Changing a minibinder against N-acetylglucosamine-induced protein 1

The target is N-acetylglucosamine-induced protein 1 from Leotiomycetes: MSRYRQWTATTTAEYGNLTDYLLAHRLPKTWGTPPFTPLSCVPFENPSDYRVLLNDWPYGFSPNITHMIAWTRTFIPIDSDIGDITLESRKSIESFVKRYFVDRIGHHAEPRVIWFKNWAALQSVKALDHIHVLVRDVNPCLIEEWTRDQK

The starting binder is: MYNLFPVSSSDFSPDEDPVIPNDEDSPMIRLIKGEDGKAYMRLLKPNGEPFDTEEEAEEAAKKAL

The predicted pose of the binder on its target:
């Protein structure tokens, strides 16, 4: 059994699910438990409503790619008619990714940043919205800055 | 087919597929642009091959994401 699978099994036994673990250990204690009361209903608008973390789960990516997850207590709605998140949510996410990641990298940044969101039916943590952010060839100091626990 | 899951994503160009050795339980993820112009996530077994059944692929997606 891999260290991550063993760690996940132990965490689930102690906390019951990954959501409870994240809220207890990785996310701000002021968020409480679901249902949340975000300061903004717009995803990623208010810095108190989100936290960027390194992904603890190993995936088969290139060594020059860093996988982060931006967790939010703000709901990210789906538009079932188009089979995607709502246009408003997409604009909010794109604005966030630009100011938080792309603008910080600077020159030639756009091709080095990708985000994606899995829909709720396939998410491992369903009570807590999030997006995946992949960055390529980014300075480790910047990675630490993005993922640093401010408290 | 069953290894492709729709996602919301940024615009992207397919990059070369880096091979990252990981432990034997971790799936590989690729972002794919379909002919419909929509983004999909492809999950692959740690050795880079497709999962053998739809149930295995769905279970891996739930554990990994």

All structures and outcomes here are computed predictions, and none has been tested by experiment.

Q: The binder's Leu65, at the chain's end, lies against target Asn118 and His132 and hydrogen-bonds through its backbone to Ser124 and His130. What does L65I do?

A: The prediction is essentially unchanged, so the start remains the running best. Ile65 rests on target Trp57 instead, suggesting that this end can settle in several ways.

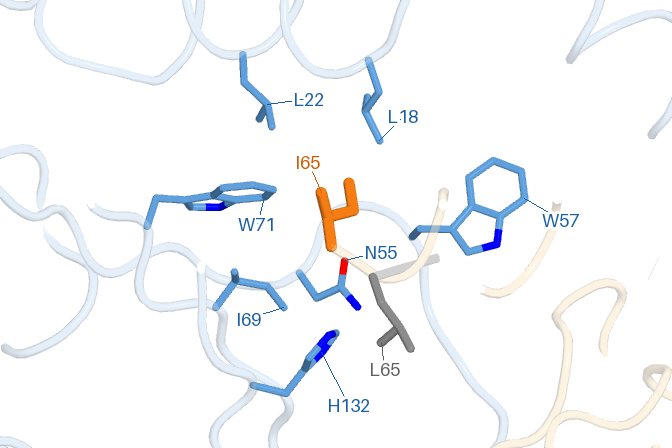
L65I near target Trp57, Trp71 and His132, with the old binder laid onto the new pose, the old side chain gray, the new one orange and target residues blue. Dashes in these pictures mark polar contacts in a single prediction; the discussion ignores those that don't recur across predictions.

Q: Binder Ser9 touches target Phe116 and bonds through its backbone to Arg90, Asp25 forms a salt bridge with target Arg5, and Lys38 grazes target Ile82. How do S9N, D25Y and K38E fare together?

A: They bring a large predicted loss, and the binder cannot be placed reliably. Removing the salt bridge may contribute, but no single change can be blamed.

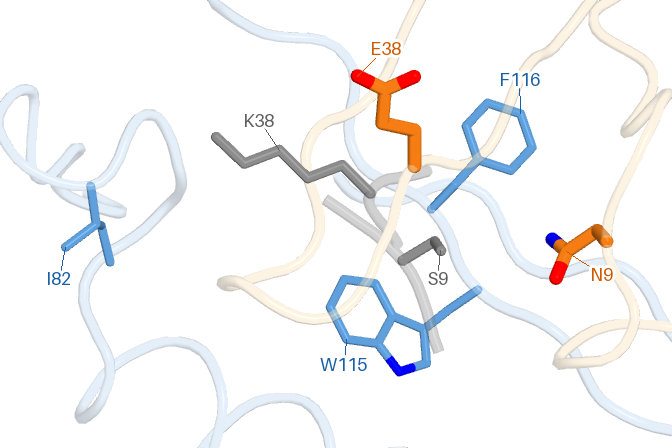
S9N and K38E, laid onto the earlier design's pose, with target Ile82, Trp115 and Phe116.

Q: Next to Ser9, binder Ser10 hydrogen-bonds to the backbone of target Trp115, while Ile20 lies against target Phe61, Ser62 and Pro63. What follows from S9Q, S10T and I20V?

A: A predicted loss, again with an uncertain pose. Larger residues may crowd the serine loop, though the effects are not separated.

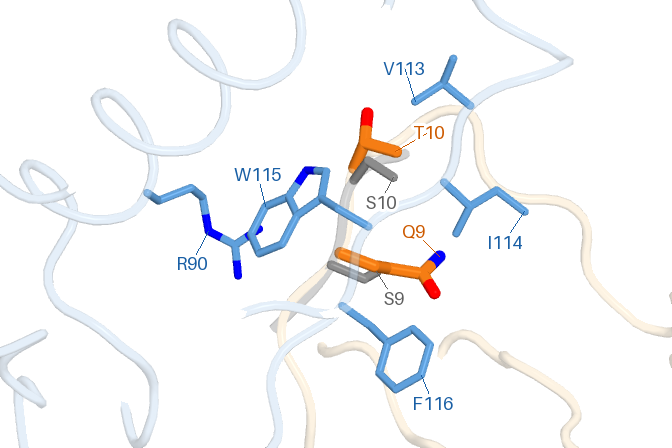
S9Q and S10T with target Arg90, Trp115 and Phe116.

Q: Binder Ser8 hydrogen-bonds to target Asp84 and Trp119, touches Ile85 and Trp115, and pairs backbones with Lys117. What does S8V do?

A: The result is a predicted loss, with no dependable pose. Valine lacks serine's hydroxyl, which probably helps position the loop.

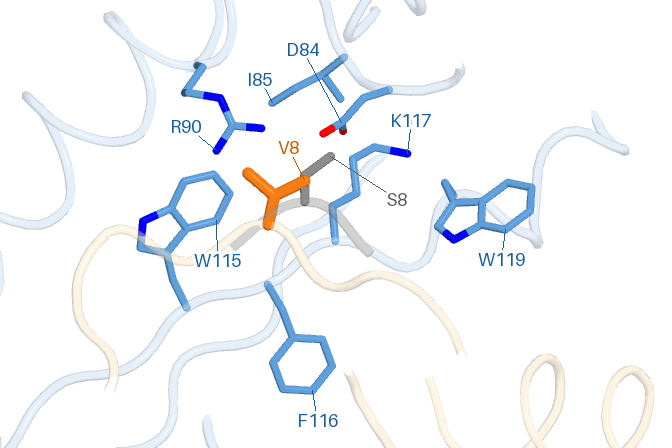
S8V with target Asp84, Lys117 and Trp119.

Q: Binder Asp17 has no lasting contact, Ser26 touches target Pro58 and bonds to its backbone, and Leu65 sits by target Asn118 and His132. What about D17F, S26K and L65I together?

A: This is a predicted gain, and all three enter the running best. Phe17 settles against target Ile65, Val113, Ile114, Leu134, Val135 and the flanking Arg112 and Arg136. Lys26 still touches Pro58 but without the hydrogen bond, and the binder's Ile65 reaches Trp71. Covering a largely hydrophobic patch with an aromatic ring is a plausible cause, although D17F is never tested alone.

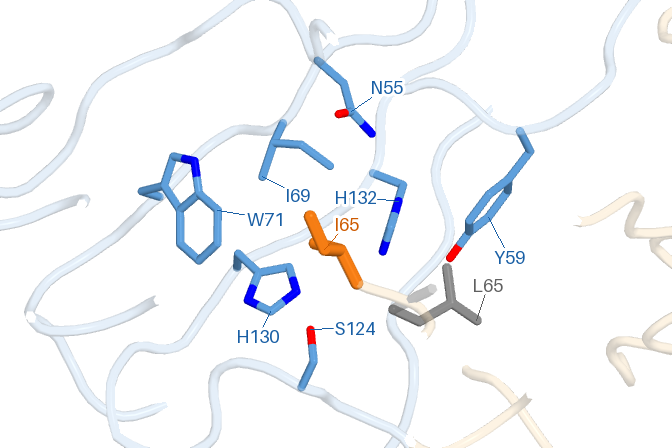
L65I with target Tyr59, Trp71, His130 and His132.

Q: Binder Ile65 now touches target Trp71 and His130, with backbone bonds to Tyr59, Asn118 and His132. What happens on reverting it with I65L?

A: The prediction holds level, and isoleucine stays. Leu65 shows only a backbone bond to His130. The previous gain therefore probably comes from position 17, position 26 or both.

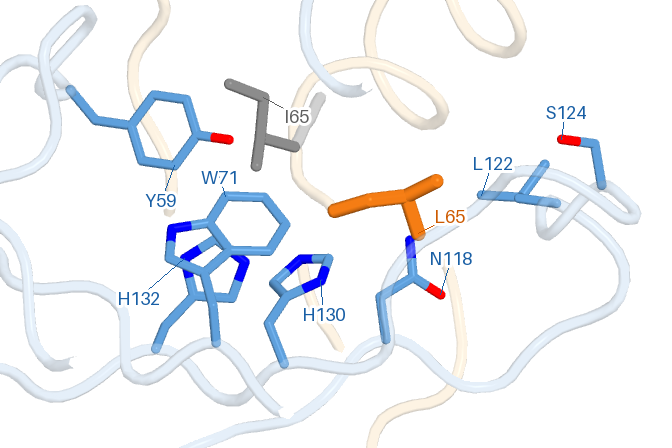
I65L with target Trp71, His130 and His132.

Q: In this running best, binder Ser8 still bonds to target Asp84, Trp119 and Lys117. How does S8V fare here?

A: Once more it gives a predicted loss. Val8 touches Asp84, Ile85 and Trp115 and keeps the backbone pairing with Lys117, but the side-chain hydrogen bonds vanish. This supports the idea that the hydroxyl matters.

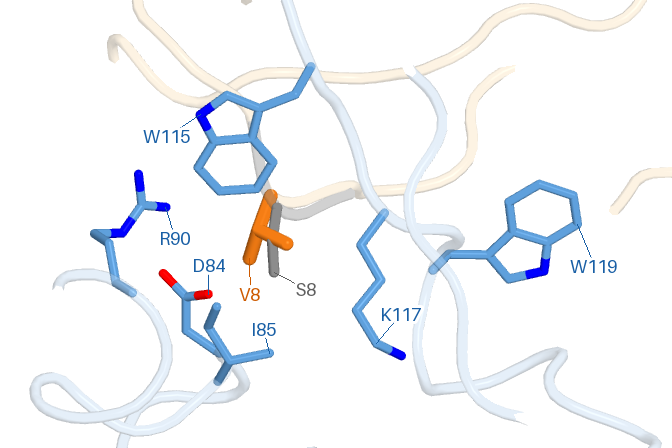
S8V with target Asp84, Ile85, Trp115 and Trp119.

Q: What if binder Ile65, beside target Trp71 and His130, becomes the more flexible methionine through I65M?

A: No real difference is predicted, and the running best stands. Met65 only brushes target Tyr15, Tyr59 and Asn118, so the exact packing here seems to matter little.

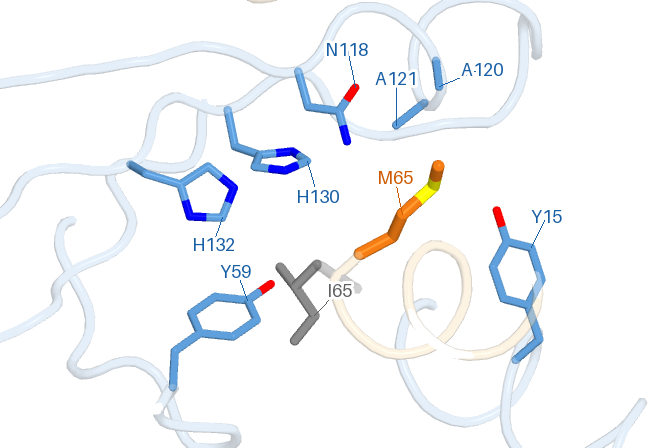
I65M with target Tyr15, Tyr59 and Asn118.

Q: Binder Ile29, on the second strand, lies against target Tyr59, Phe61 and Phe116. What does I29A do?

A: It comes out about even in the prediction and is not kept. Ala29 touches only Tyr59. The binder shifts, bringing its Phe5 onto target Phe116, Lys117 and Asn118 while Ser8 leaves Asp84 and Lys117. The new contacts may offset the old.

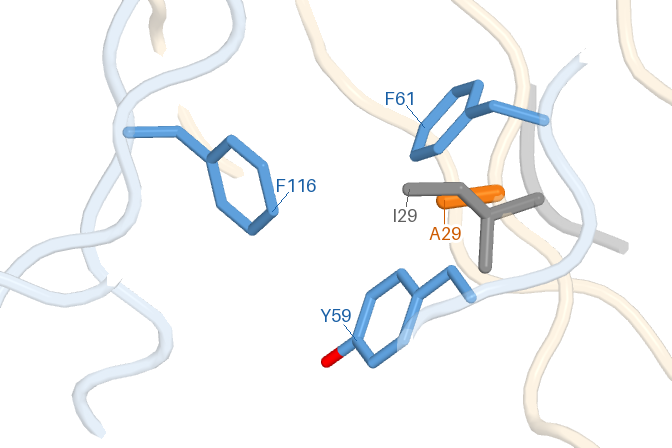
I29A with target Tyr59, Phe61 and Phe116.

Q: And if that same Ile29, facing those aromatic target residues, is enlarged by I29Y?

A: A predicted gain makes this the running best. Tyr29 retains those neighbors, adds target His132 and hydrogen-bonds to Asn118. The binder shifts here too, with Phe5 reaching target Lys117, Asn118 and Trp119. Since a shift brings no benefit with alanine, the likelier explanation is tyrosine's ring and hydroxyl, which suit an aromatic site with a polar edge.

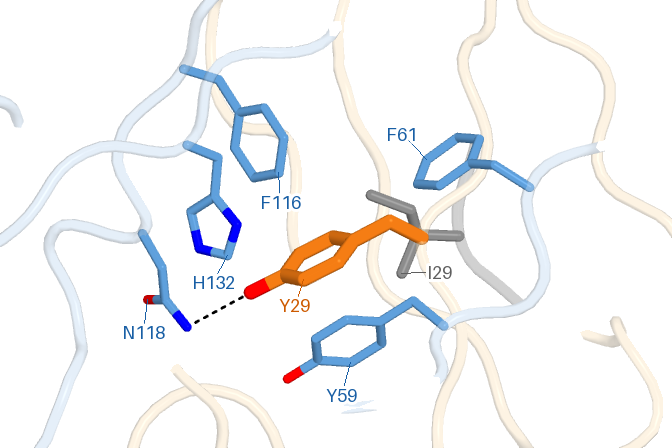
I29Y with target Tyr59, Phe61, Phe116, Asn118 and His132.

Q: Binder Glu16, in a loop, bonds through its backbone to target Arg136. What comes of E16D?

A: The shorter acid yields a predicted gain and is carried forward. Asp16 makes the same bond, so the contacts do not explain the result.

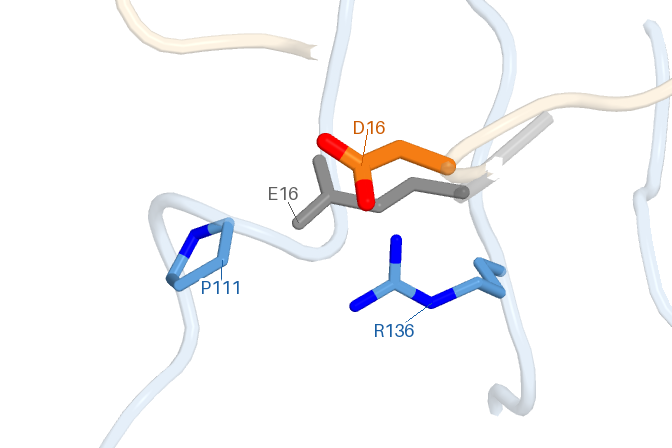
E16D with target Pro111 and Arg136.

Q: Binder Asp11, also in a loop, makes no consistent contact with the target. What does D11G do?

A: It produces a predicted loss. Gly11 makes no contact either, but binder Val7 leaves target Ile114 and Ser8 loses a bond to the Trp115 backbone. Glycine may loosen the loop that presents them.

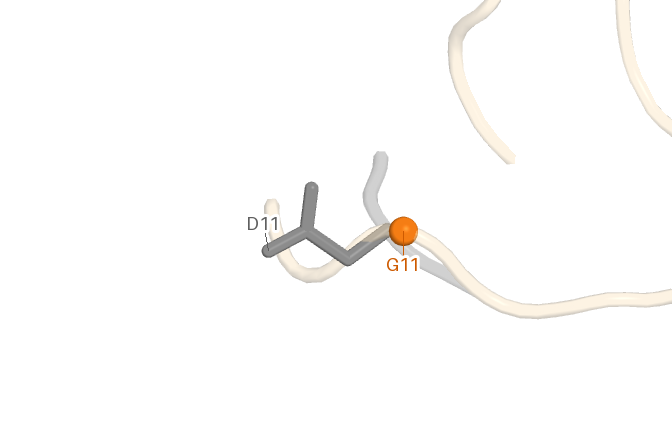
D11G, with no target residue near enough to draw.

Q: Binder Tyr29 touches target Tyr59, Phe61, Phe116 and His132 and bonds to Asn118. How does Y29P fare?

A: The predicted loss is large. Pro29 touches Tyr59, Gly60 and Phe61 but gives up the other partners. Because small alanine was tolerated earlier, size is probably only part of the story: proline lacks a backbone NH and may distort the strand.

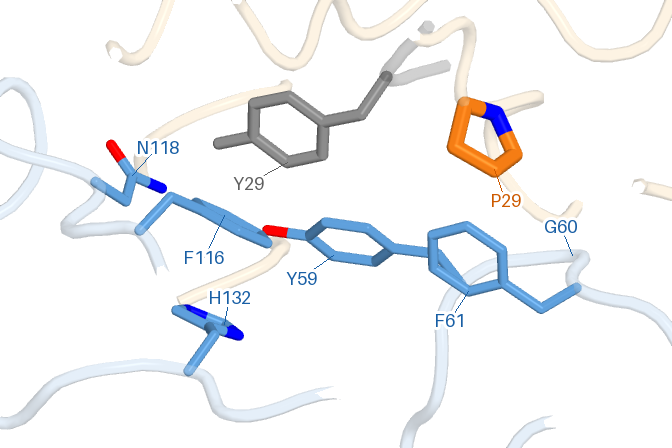
Y29P with target Tyr59, Phe61, Phe116 and Asn118.

Q: Binder Ile20 pairs backbones with target Gly60 and touches Ser62 and Pro63. What follows from I20E?

A: The running best takes on this change after a predicted gain. Glu20 keeps only the backbone pairing, while binder Glu24 gains a hydrogen bond to target Ser2 and the binder's Ile65 meets Leu18 and Trp71. Glutamate finds no charged partner, so the benefit may be indirect.

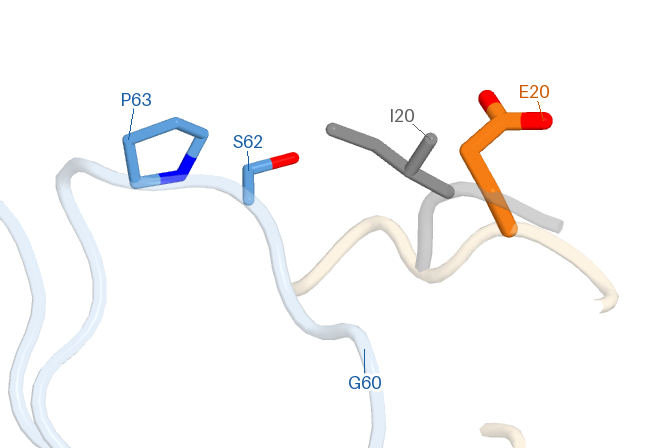
I20E with target Gly60, Ser62 and Pro63.

Q: Binder Ala64 skims target Tyr59, Asn118 and Ala121. What does A64V do?

A: Valine gives a predicted loss. It makes only glancing contacts, now including Trp57, while binder Glu24 loses its bond to target Ser2 and Lys26 leaves Tyr59. The branched side chain may nudge its surroundings out of place.

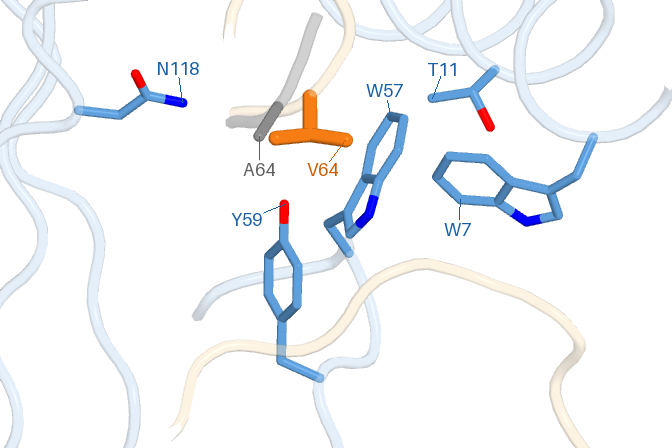
A64V with target Trp57, Tyr59 and Asn118.

Q: Binder Phe5, on the first strand, lies along target Lys117, Asn118, Trp119 and Ala120. What about F5L?

A: A large predicted loss follows. Leu5 touches Phe116, Asn118 and Trp119 but misses Lys117 and Ala120, and binder Pro6 leaves target Asp84. A broad, flat ring probably covers this loop better than leucine can.

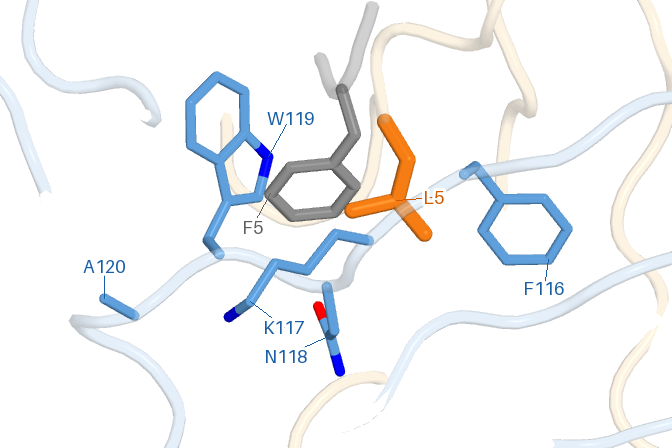
F5L with target residues Phe116 through Ala120.

Q: Its neighbor, binder Leu4, has only slight contact with target Trp119. How does L4A fare?

A: This too is a large predicted loss. Ala4 has no stable contact, and binder Lys26 and Ile65 part from target Trp57 and Trp71, respectively. The local contact hardly explains so much; leucine may support the binder's own fold.

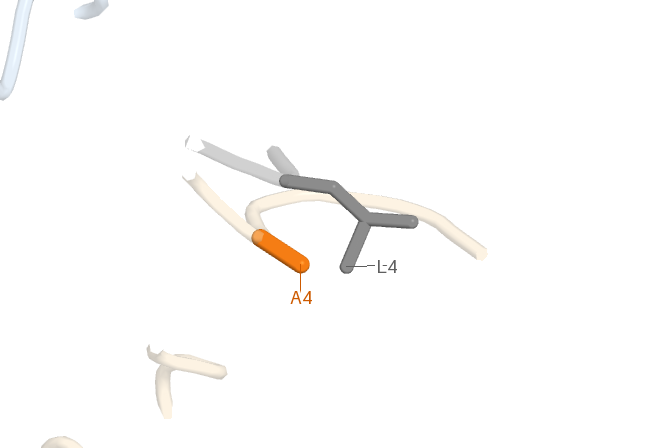
L4A, with no target residue close enough to show.

Q: Binder Phe5 covers the target loop around Trp119, Val7 touches target Ile114, and Lys26 lies against target Tyr4, Trp57 and Tyr59. What do F5H, V7T and K26A do together?

A: The combination shows a predicted loss and is set aside. His5 hydrogen-bonds to Asn118, and Thr7 adds a backbone bond to Arg90. However, Ala26 retains only Tyr4, and binder Tyr29 loses Asn118 and His132. The new bonds apparently fail to compensate, though the responsible change is unknown.

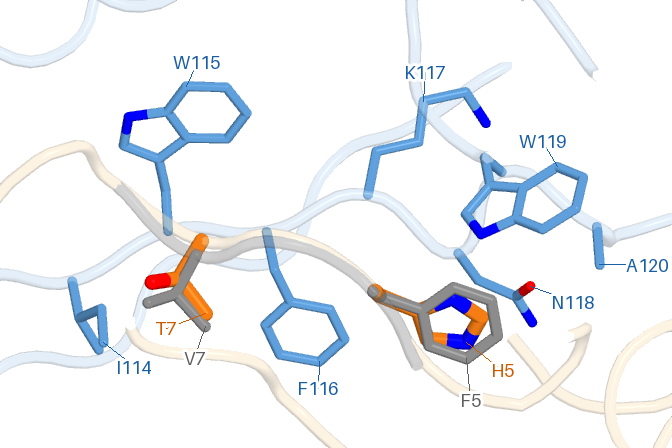
F5H and V7T with target Ile114, Asn118 and Trp119.

The overall best carries E16D, D17F, I20E, S26K, I29Y and L65I, a large predicted gain over the start with a confidently modelled interface: MYNLFPVSSSDFSPDDFPVEPNDEDKPMYRLIKGEDGKAYMRLLKPNGEPFDTEEEAEEAAKKAI

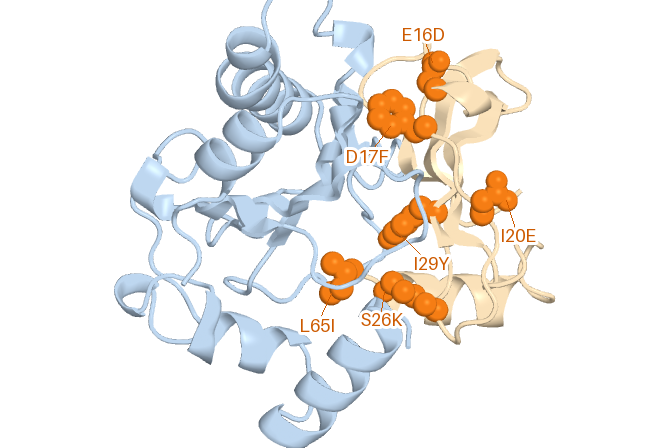
The whole final complex, with the target pale blue, the binder pale orange and side chains that differ from the start as orange spheres.

The predictions favor aromatic side chains at the main contact sites. Binder Phe5 covers the target loop from Lys117 to Ala120, and Tyr29 sits among target Tyr59, Phe116 and His132 while bonding to Asn118. Phe17 occupies the hydrophobic patch around target Ile114 and Leu134, though its own contribution is not isolated.

Between these sites, the predictions favor loops that bond to the target's backbone: binder Ser8 with Trp115, Pro18 with Ser62, and Glu20 with Gly60. Aspartate is preferred at binder position 16 and glutamate at 20, for unclear reasons. Lys26 lays its long side chain against target Tyr4, Trp57 and Tyr59, while binder position 65 accepts leucine, isoleucine or methionine.

The predictions disfavor leucine at binder position 5, valine at 8 or 64, and proline at 29. They also argue against trimming Leu4 to alanine or Asp11 to glycine, since residues that scarcely meet the target may still hold the interface in shape.